Our starting design is a nanobody that sits against a bacterial cyclase, covering the end of a helix and the loop that follows it.

The target sequence: MPVMMVKHKVADFKQWKEVFDSMNETRRGYGWTAHEVYQDAGDPNTVTIVNHMKDIQRAKEYGTSDVLRSGMAKAGVVSAPEILFLNDAEFKEY

The starting nanobody: EVQLVESGGGLVQAGGSLRLSCVASGITLETYSIAWYRQPPGNERDWVATIYEEKTYYADSVKGRFTVSRDNAKNTLYLQMNSLEPEDTATYYCWDLFEDIWGQGTLVTVSS

The two are predicted to dock like this:
């Protein structure tokens, strides 16, 4: 299943997460199926998000859109986002 | 063509104040997320402050001393810097999230 991985700095994680969570239904409407949120171990305001979607082309269209940029601005994103479009290759538990 | 031009840098004594300006062309600042960054000599650029719509955000190191504001009629962003410290010495840049565009910077030197 393809993912869009996004890394950026936010002004404040707690405030960012509130705005991020307020958009859960909107994300479902765009075809997002799940997300994972990680904080950098050394800086809790550097955030990595892994977004799951079935359609990688739709993910790429959204990932370059003004709609995404406006959402980031509203949530207090303060750095240029790093955006990667990835396919799963392996998941293995030990 | 989008351009951001910073000005207002200079030499100031510790405890002093300085106001920086960032004049934009090719975009309307009112609807954009614009940030101030600074690069101390020999270091990476650090985020300072951001304004988007009615919201402002500040790095912990400048809270209570710096104020970001916007004049929509002049399409200009300001950074009011008070109680300046030598550690505030840096080249200050404005940066736009939507276009990912940087200005050329303006140098601030705070003497002890």
């Amino acid at each position: 299943m393809p993912v869009m991985m996004v890394k950026h700095k936010v002004a404040d994680f707690k405030q960012w997460k509130e705005v991020f969570d307020s958009m859960n239904e909107t994300r479902r409407g765009y075809g997002w199926t799940a997300h994972e949120v990680y904080q950098d171990a050394g800086d809790p305001n550097t955030v990595t998000i892994v977004n799951h979607m079935k359609d990688i082309q739709r993910a790429k269209e959204y990932g370059t859109s003004d709609v995404l940029r406006s959402g980031m601005a509203k949530a207090g994103v303060v750095s240029a986002p790093e955006i990667l479009f990835l396919n799963d290759a392996e998941f293995k538990e030990y | 063509e989008v351009q951001l031009v910073e000005s207002g840098g200079g030499l100031v004594q510790a405890g002093g104040s300085l106001r920086l300006s960032c004049v934009a062309s090719g975009i309307t600042l009112e609807t954009y997320s614009i940030a101030w960054y600074r690069q101390p000599p020999g270091n990476e650029r650090d985020w300072v402050a951001t304004i988007y719509e009615e919201k402002t955000y500040y790095a912990d190191s400048v809270k209570g001393r710096f104020t970001v504001s916007r004049d929509n009629a002049k399409n200009t962003l300001y950074l009011q810097m008070n109680s300046l410290e030598p550690e505030d010495t840096a080249t200050y840049y404005c940066w736009d999230l939507f276009e990912d565009i940087w200005g050329q910077g303006t140098l601030v030197t705070v003497s002890s």

Every structure and change in binding here is a computed prediction, not an observation. Residues are numbered sequentially along each chain, without an antibody scheme.

The binder's Ser33, Tyr52, Leu97 and Phe98 gather around Ala73 on the target helix. Its Trp47 and Trp95 lie against the target loop at Val78, whose backbone forms a hydrogen bond with binder Tyr37.

The first mutant has valine in place of Tyr57 and alanine in place of Leu97, and our computational screen predicts much weaker binding. In the starting design, Tyr57 in CDR2 rests on target Ala11 and Gly76, and Leu97 in CDR3 on target Met72 and Ala73. With both shortened, the binder cannot be placed reliably. Lost nonpolar surface is a plausible cause, though we cannot blame either edit alone.

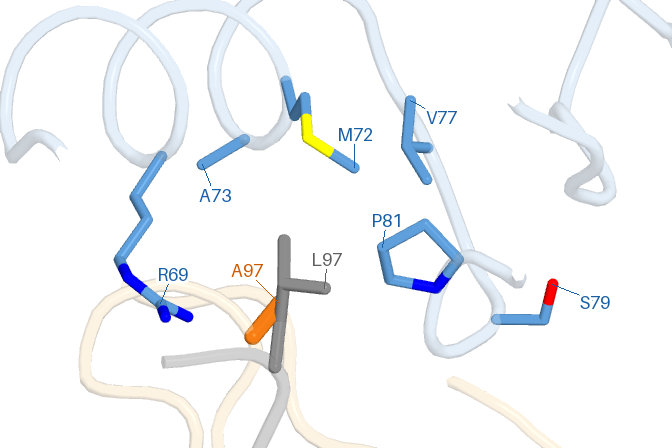
Alanine in place of Leu97 near target Met72 and Ala73, with the old side chain gray, the new one orange and target residues blue. Throughout, dashed lines are the polar contacts of just the one model drawn; the text follows the consensus of the predictions, so the two can differ.

Where we put asparagine in place of Phe98 and serine in place of Asp100, predicted affinity slips. The phenylalanine ring spans target Arg69, Ser70 and Ala73, whereas asparagine only grazes Arg69. Position 100 brushes target Ala80 either way, so the missing ring is the likelier explanation.

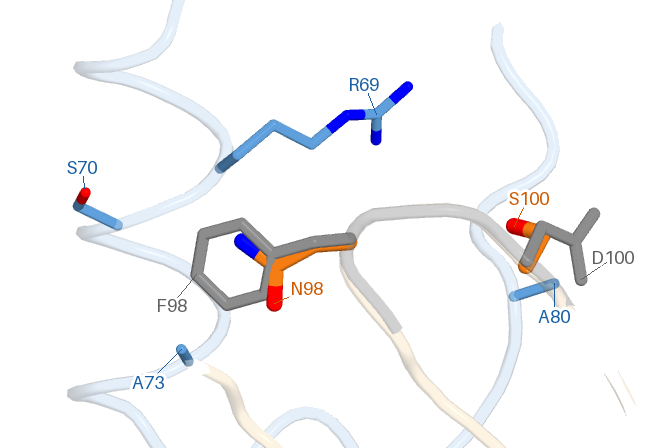
Asparagine in place of Phe98 and serine in place of Asp100, with target Arg69, Ser70, Ala73 and Ala80.

When you put leucine in place of Tyr52, modelled affinity falls sharply. This CDR2 tyrosine lies against target Ala73 and Lys74, and the mutant finds no convincing bound position. A branched side chain may be a poor substitute for a flat ring here.

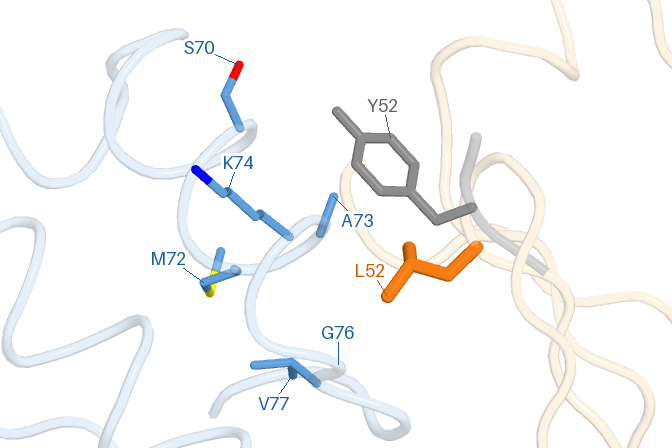
Leucine in place of Tyr52, beside target Ala73 and Lys74.

Now, with phenylalanine in place of Tyr57, predicted binding gets better. The ring still covers target Ala11 and Gly76, and binder Lys55 gains a hydrogen bond to the backbone of target Lys74. Those small nonpolar residues under the ring may have little use for a hydroxyl. This mutant replaces the start as the running best.

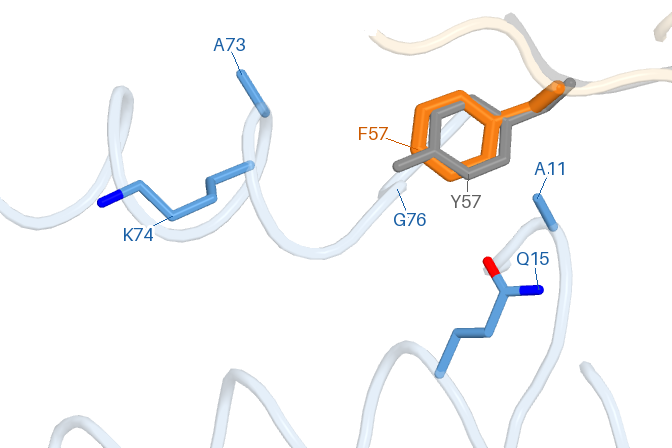
Phenylalanine in place of Tyr57, beside target Ala11 and Gly76.

The mutant with arginine in place of Tyr52 and tryptophan in place of Phe57 has far lower computed affinity than the running best. The old rings cover target Ala73, Lys74, Ala11 and Gly76 between them. The new complex is too uncertain to read, and we cannot separate the edits.

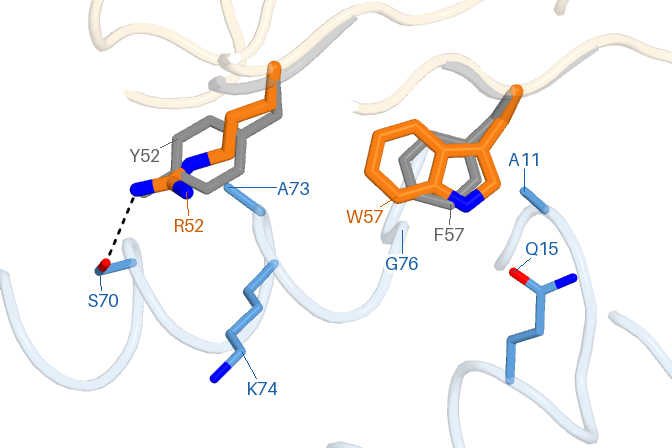
Arginine in place of Tyr52 and tryptophan in place of Phe57, with target Ala11, Ala73, Lys74 and Gly76.

Per the model, aspartate in place of Lys55 moves binding neither up nor down appreciably. The backbone hydrogen bond to target Lys74 gives way to a salt bridge with the same residue, while binder Phe98 loses target Ser70. It looks like an even trade, and we keep the lysine.

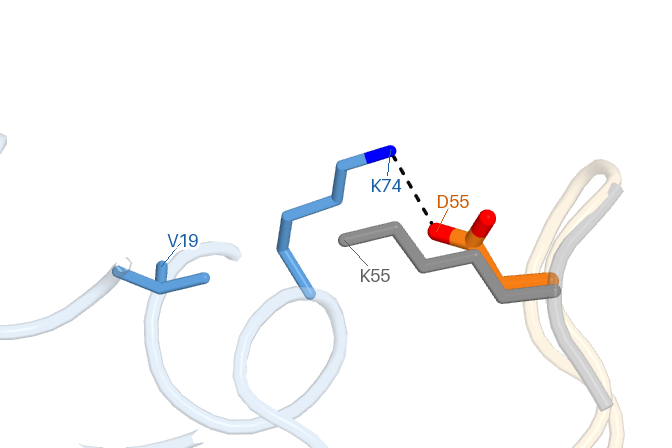
Aspartate in place of Lys55, near target Val19 and Lys74.

In our screen, asparagine in place of Asp100 is predicted to strengthen binding. Either CDR3 side chain only skims target Ala80, while binder Leu97 loses target Met72 and binder Phe98 loses target Ser70. Removing the charge may help, but the contacts do not explain the gain. Asn100 joins Phe57 in the running best.

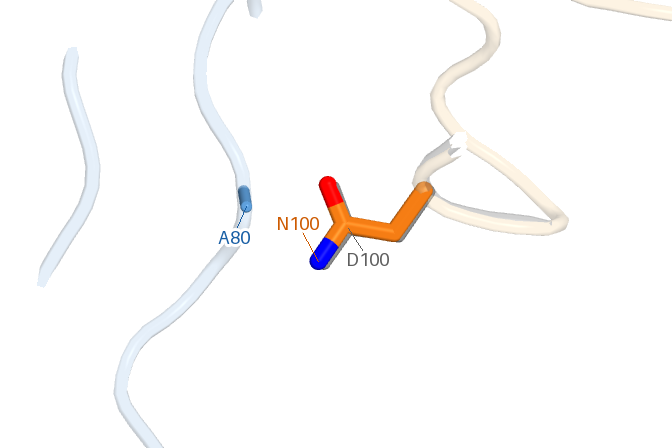
Asparagine in place of Asp100, near target Ala80.

Where we have phenylalanine in place of Tyr52 and glycine in place of Glu99, expected affinity drops steeply. The ring still meets target Ala73 and Lys74, but glycine gives up a light touch on target Arg69. Binder Ser33 and Leu97 also leave Ala73, and binder Trp95 leaves target Val78, despite new CDR3 contacts nearby. The missing hydroxyl, a more flexible loop, or both could be responsible.

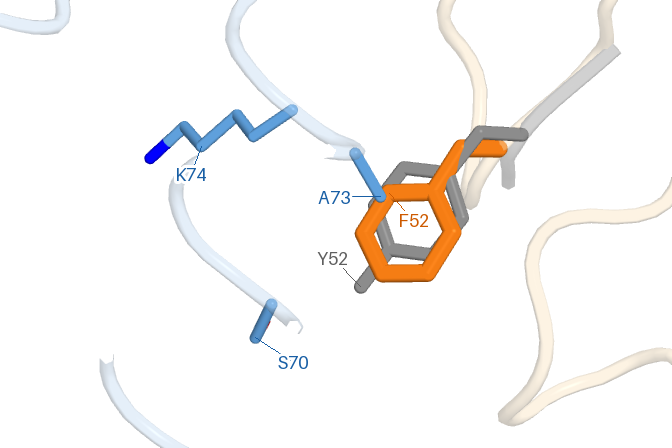
Phenylalanine in place of Tyr52, with target Ser70, Ala73 and Lys74.

When you put proline in place of Leu97, predicted affinity falls a long way. Leucine rests on target Ala73, and with proline no dependable complex emerges. Proline restricts the backbone and removes an amide hydrogen, so it may distort CDR3.

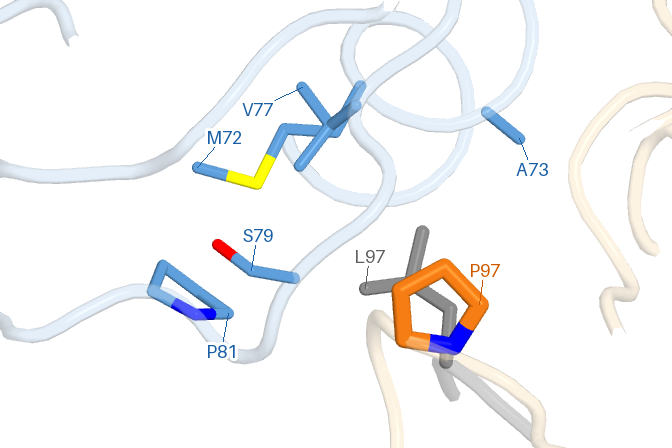
Proline in place of Leu97, near target Met72, Ala73 and Val77.

Now, when it comes to serine in place of Tyr52, modelled binding gets much worse. Serine scarcely reaches target Ala73 and loses Lys74, although binder Leu97 regains target Met72. A hydroxyl without the ring is apparently not enough.

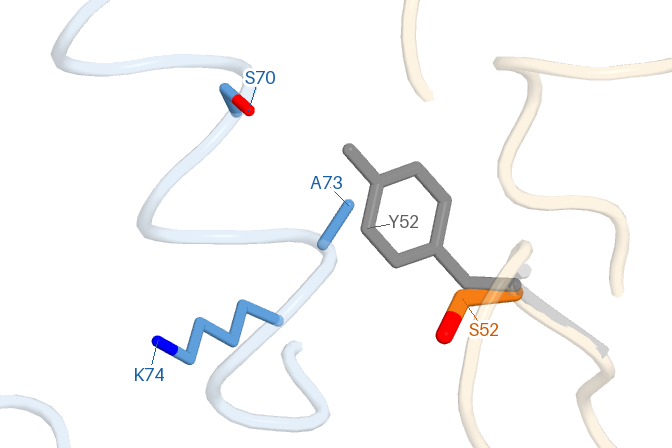
Serine in place of Tyr52, with target Ser70, Ala73 and Lys74.

For the mutant with glutamate in place of Tyr32 and leucine in place of Phe57, computed affinity is lower than the running best's. In CDR1, position 32 loses a faint contact with target Arg69, while leucine keeps target Ala11 but misses Gly76. Either loss could matter.

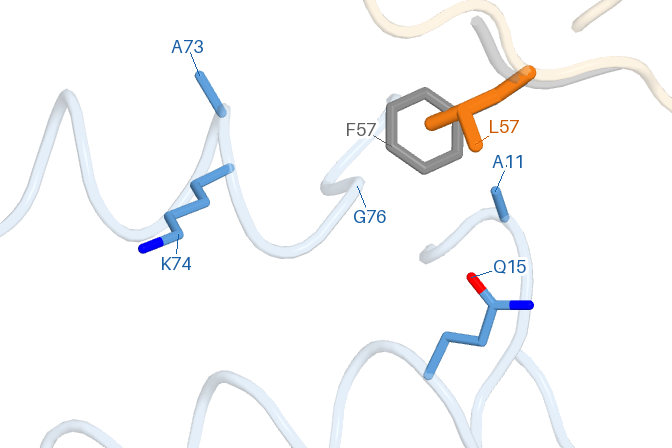
Leucine in place of Phe57, near target Ala11 and Gly76.

Per the model, arginine in place of Phe57 moves binding downward. Arginine still covers target Ala11 and Gly76 and hydrogen bonds to the backbone of target Lys74, but binder Lys55 loses its own bond there. We seem to have merely moved a bond while putting a charge on a nonpolar patch.

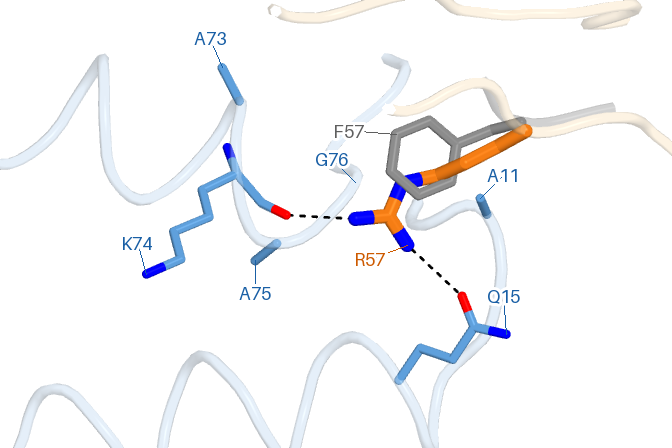
Arginine in place of Phe57, with target Ala11, Lys74 and Gly76.

In our screen, leucine in place of Phe98 is predicted to weaken binding greatly. Phenylalanine reaches both Arg69 and Ala73, a turn apart on the target helix, and leucine keeps only Arg69. As with asparagine earlier, the side chain appears to lack the ring's reach.

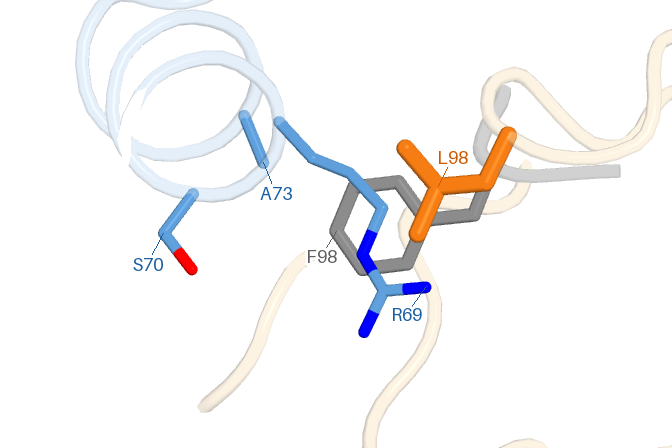
Leucine in place of Phe98, beside target Arg69, Ser70 and Ala73.

Where we put arginine in place of Lys55 and tryptophan in place of Phe57, predicted affinity climbs. Arginine keeps the backbone bond to target Lys74 and now lies against that residue, despite their like charges. Tryptophan retains target Ala11 and Gly76, reaches Lys74, and hydrogen bonds to target Gln15, which a phenylalanine side chain cannot do. The broader coverage probably helps, though neither edit earns the credit alone. Both enter the running best, which suggests that the earlier tryptophan mutant suffered from its edit at Tyr52.

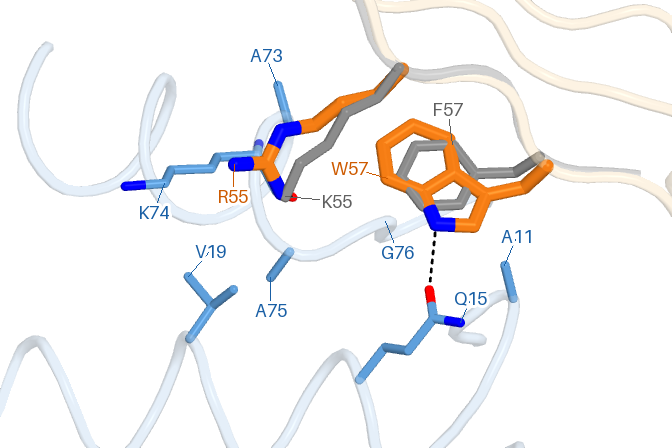
Arginine in place of Lys55 and tryptophan in place of Phe57, with target Ala11, Gln15, Lys74 and Gly76.

When you put proline in place of Arg55, expected affinity falls heavily. Proline makes no lasting contact, and binder Trp57 also lets go of target Lys74. New contacts elsewhere, including binder Thr50 against target Val78, apparently cannot replace that hold on the helix.

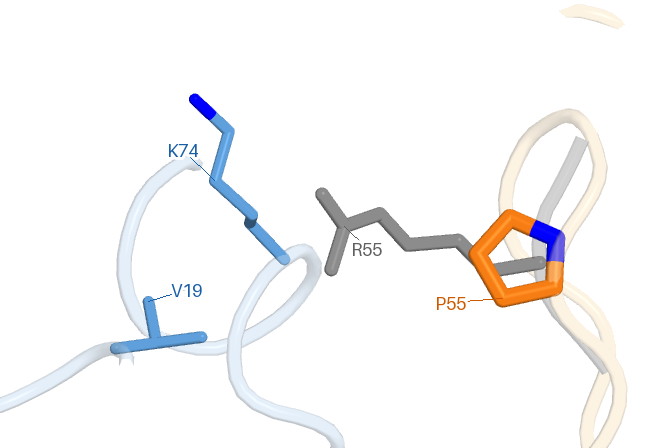
Proline in place of Arg55, near target Val19 and Lys74.

Now, with glutamine in place of Trp95 and lysine in place of Asn100, predicted binding gets far worse. Tryptophan lies along target Val78, Ser79 and Ala80, and asparagine brushes Ala80, but neither replacement holds any contact. Binder Leu97 and Phe98 also come off target Ala73. Losing the large ring is a likely cause, though the added charge may contribute.

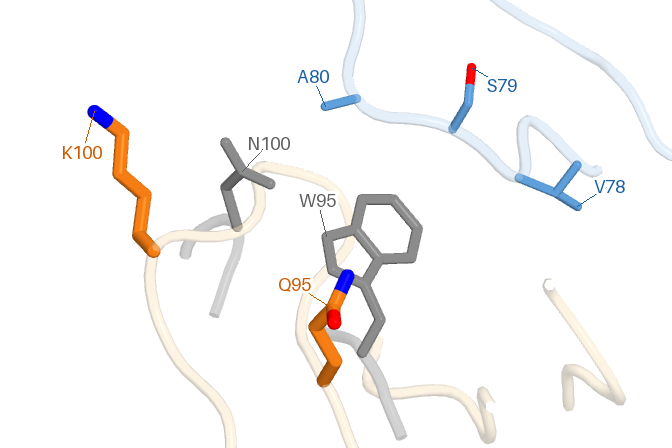
Glutamine in place of Trp95 and lysine in place of Asn100, with target Val78, Ser79 and Ala80.

The mutant with phenylalanine in place of Leu97 has a computed affinity similar to that of the running best. The ring keeps target Ala73 and adds Met72, Val77 and Pro81. There seems to be room for it, but touching more of the target brings no clear gain, so leucine stays.

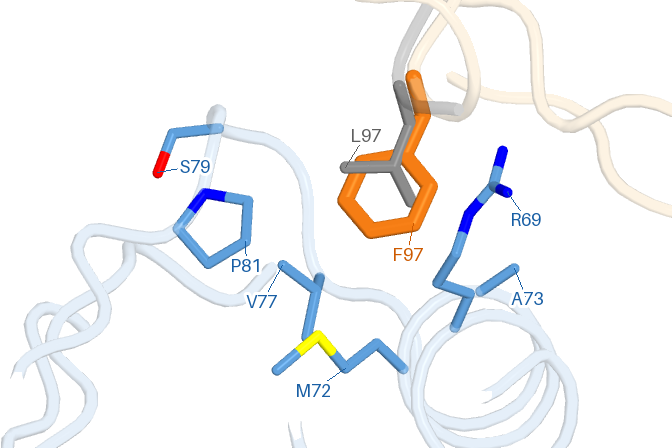
Phenylalanine in place of Leu97, among target Met72, Ala73, Val77 and Pro81.

The best design overall therefore carries arginine in place of Lys55, tryptophan in place of Tyr57 and asparagine in place of Asp100. Its interface is modelled with confidence, and it is predicted to bind far better than the start.

Here is its sequence: EVQLVESGGGLVQAGGSLRLSCVASGITLETYSIAWYRQPPGNERDWVATIYEERTWYADSVKGRFTVSRDNAKNTLYLQMNSLEPEDTATYYCWDLFENIWGQGTLVTVSS

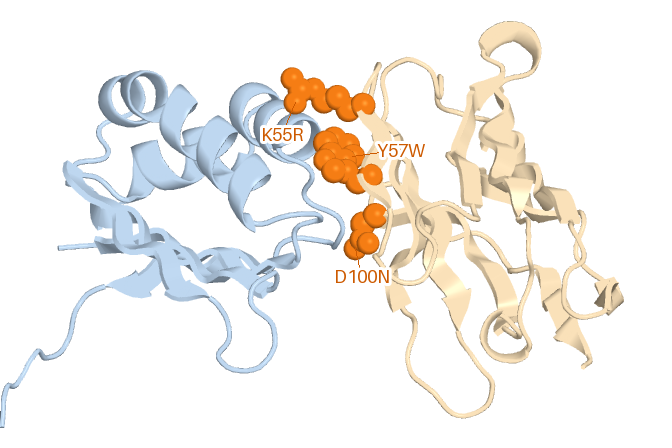
The whole final complex, with the target pale blue, the binder pale orange and side chains that differ from the start as orange spheres.

So what does this target want? The predictions favor broad aromatic side chains over its helix and loop: binder Tyr52 on target Ala73 and Lys74, binder Phe98 across target Arg69 and Ala73, and binder Trp95 along target Val78 to Ala80, with the framework's Tyr37 and Trp47 alongside. At binder position 57 they favor phenylalanine or, better still, tryptophan paired with an Arg55 that holds the backbone of target Lys74. Binder position 97 takes leucine or phenylalanine, and position 100 does better with asparagine than aspartate. They argue against replacing Tyr52, shrinking the rings at 98 and probably 95, putting arginine at 57, or putting proline at 55 or 97.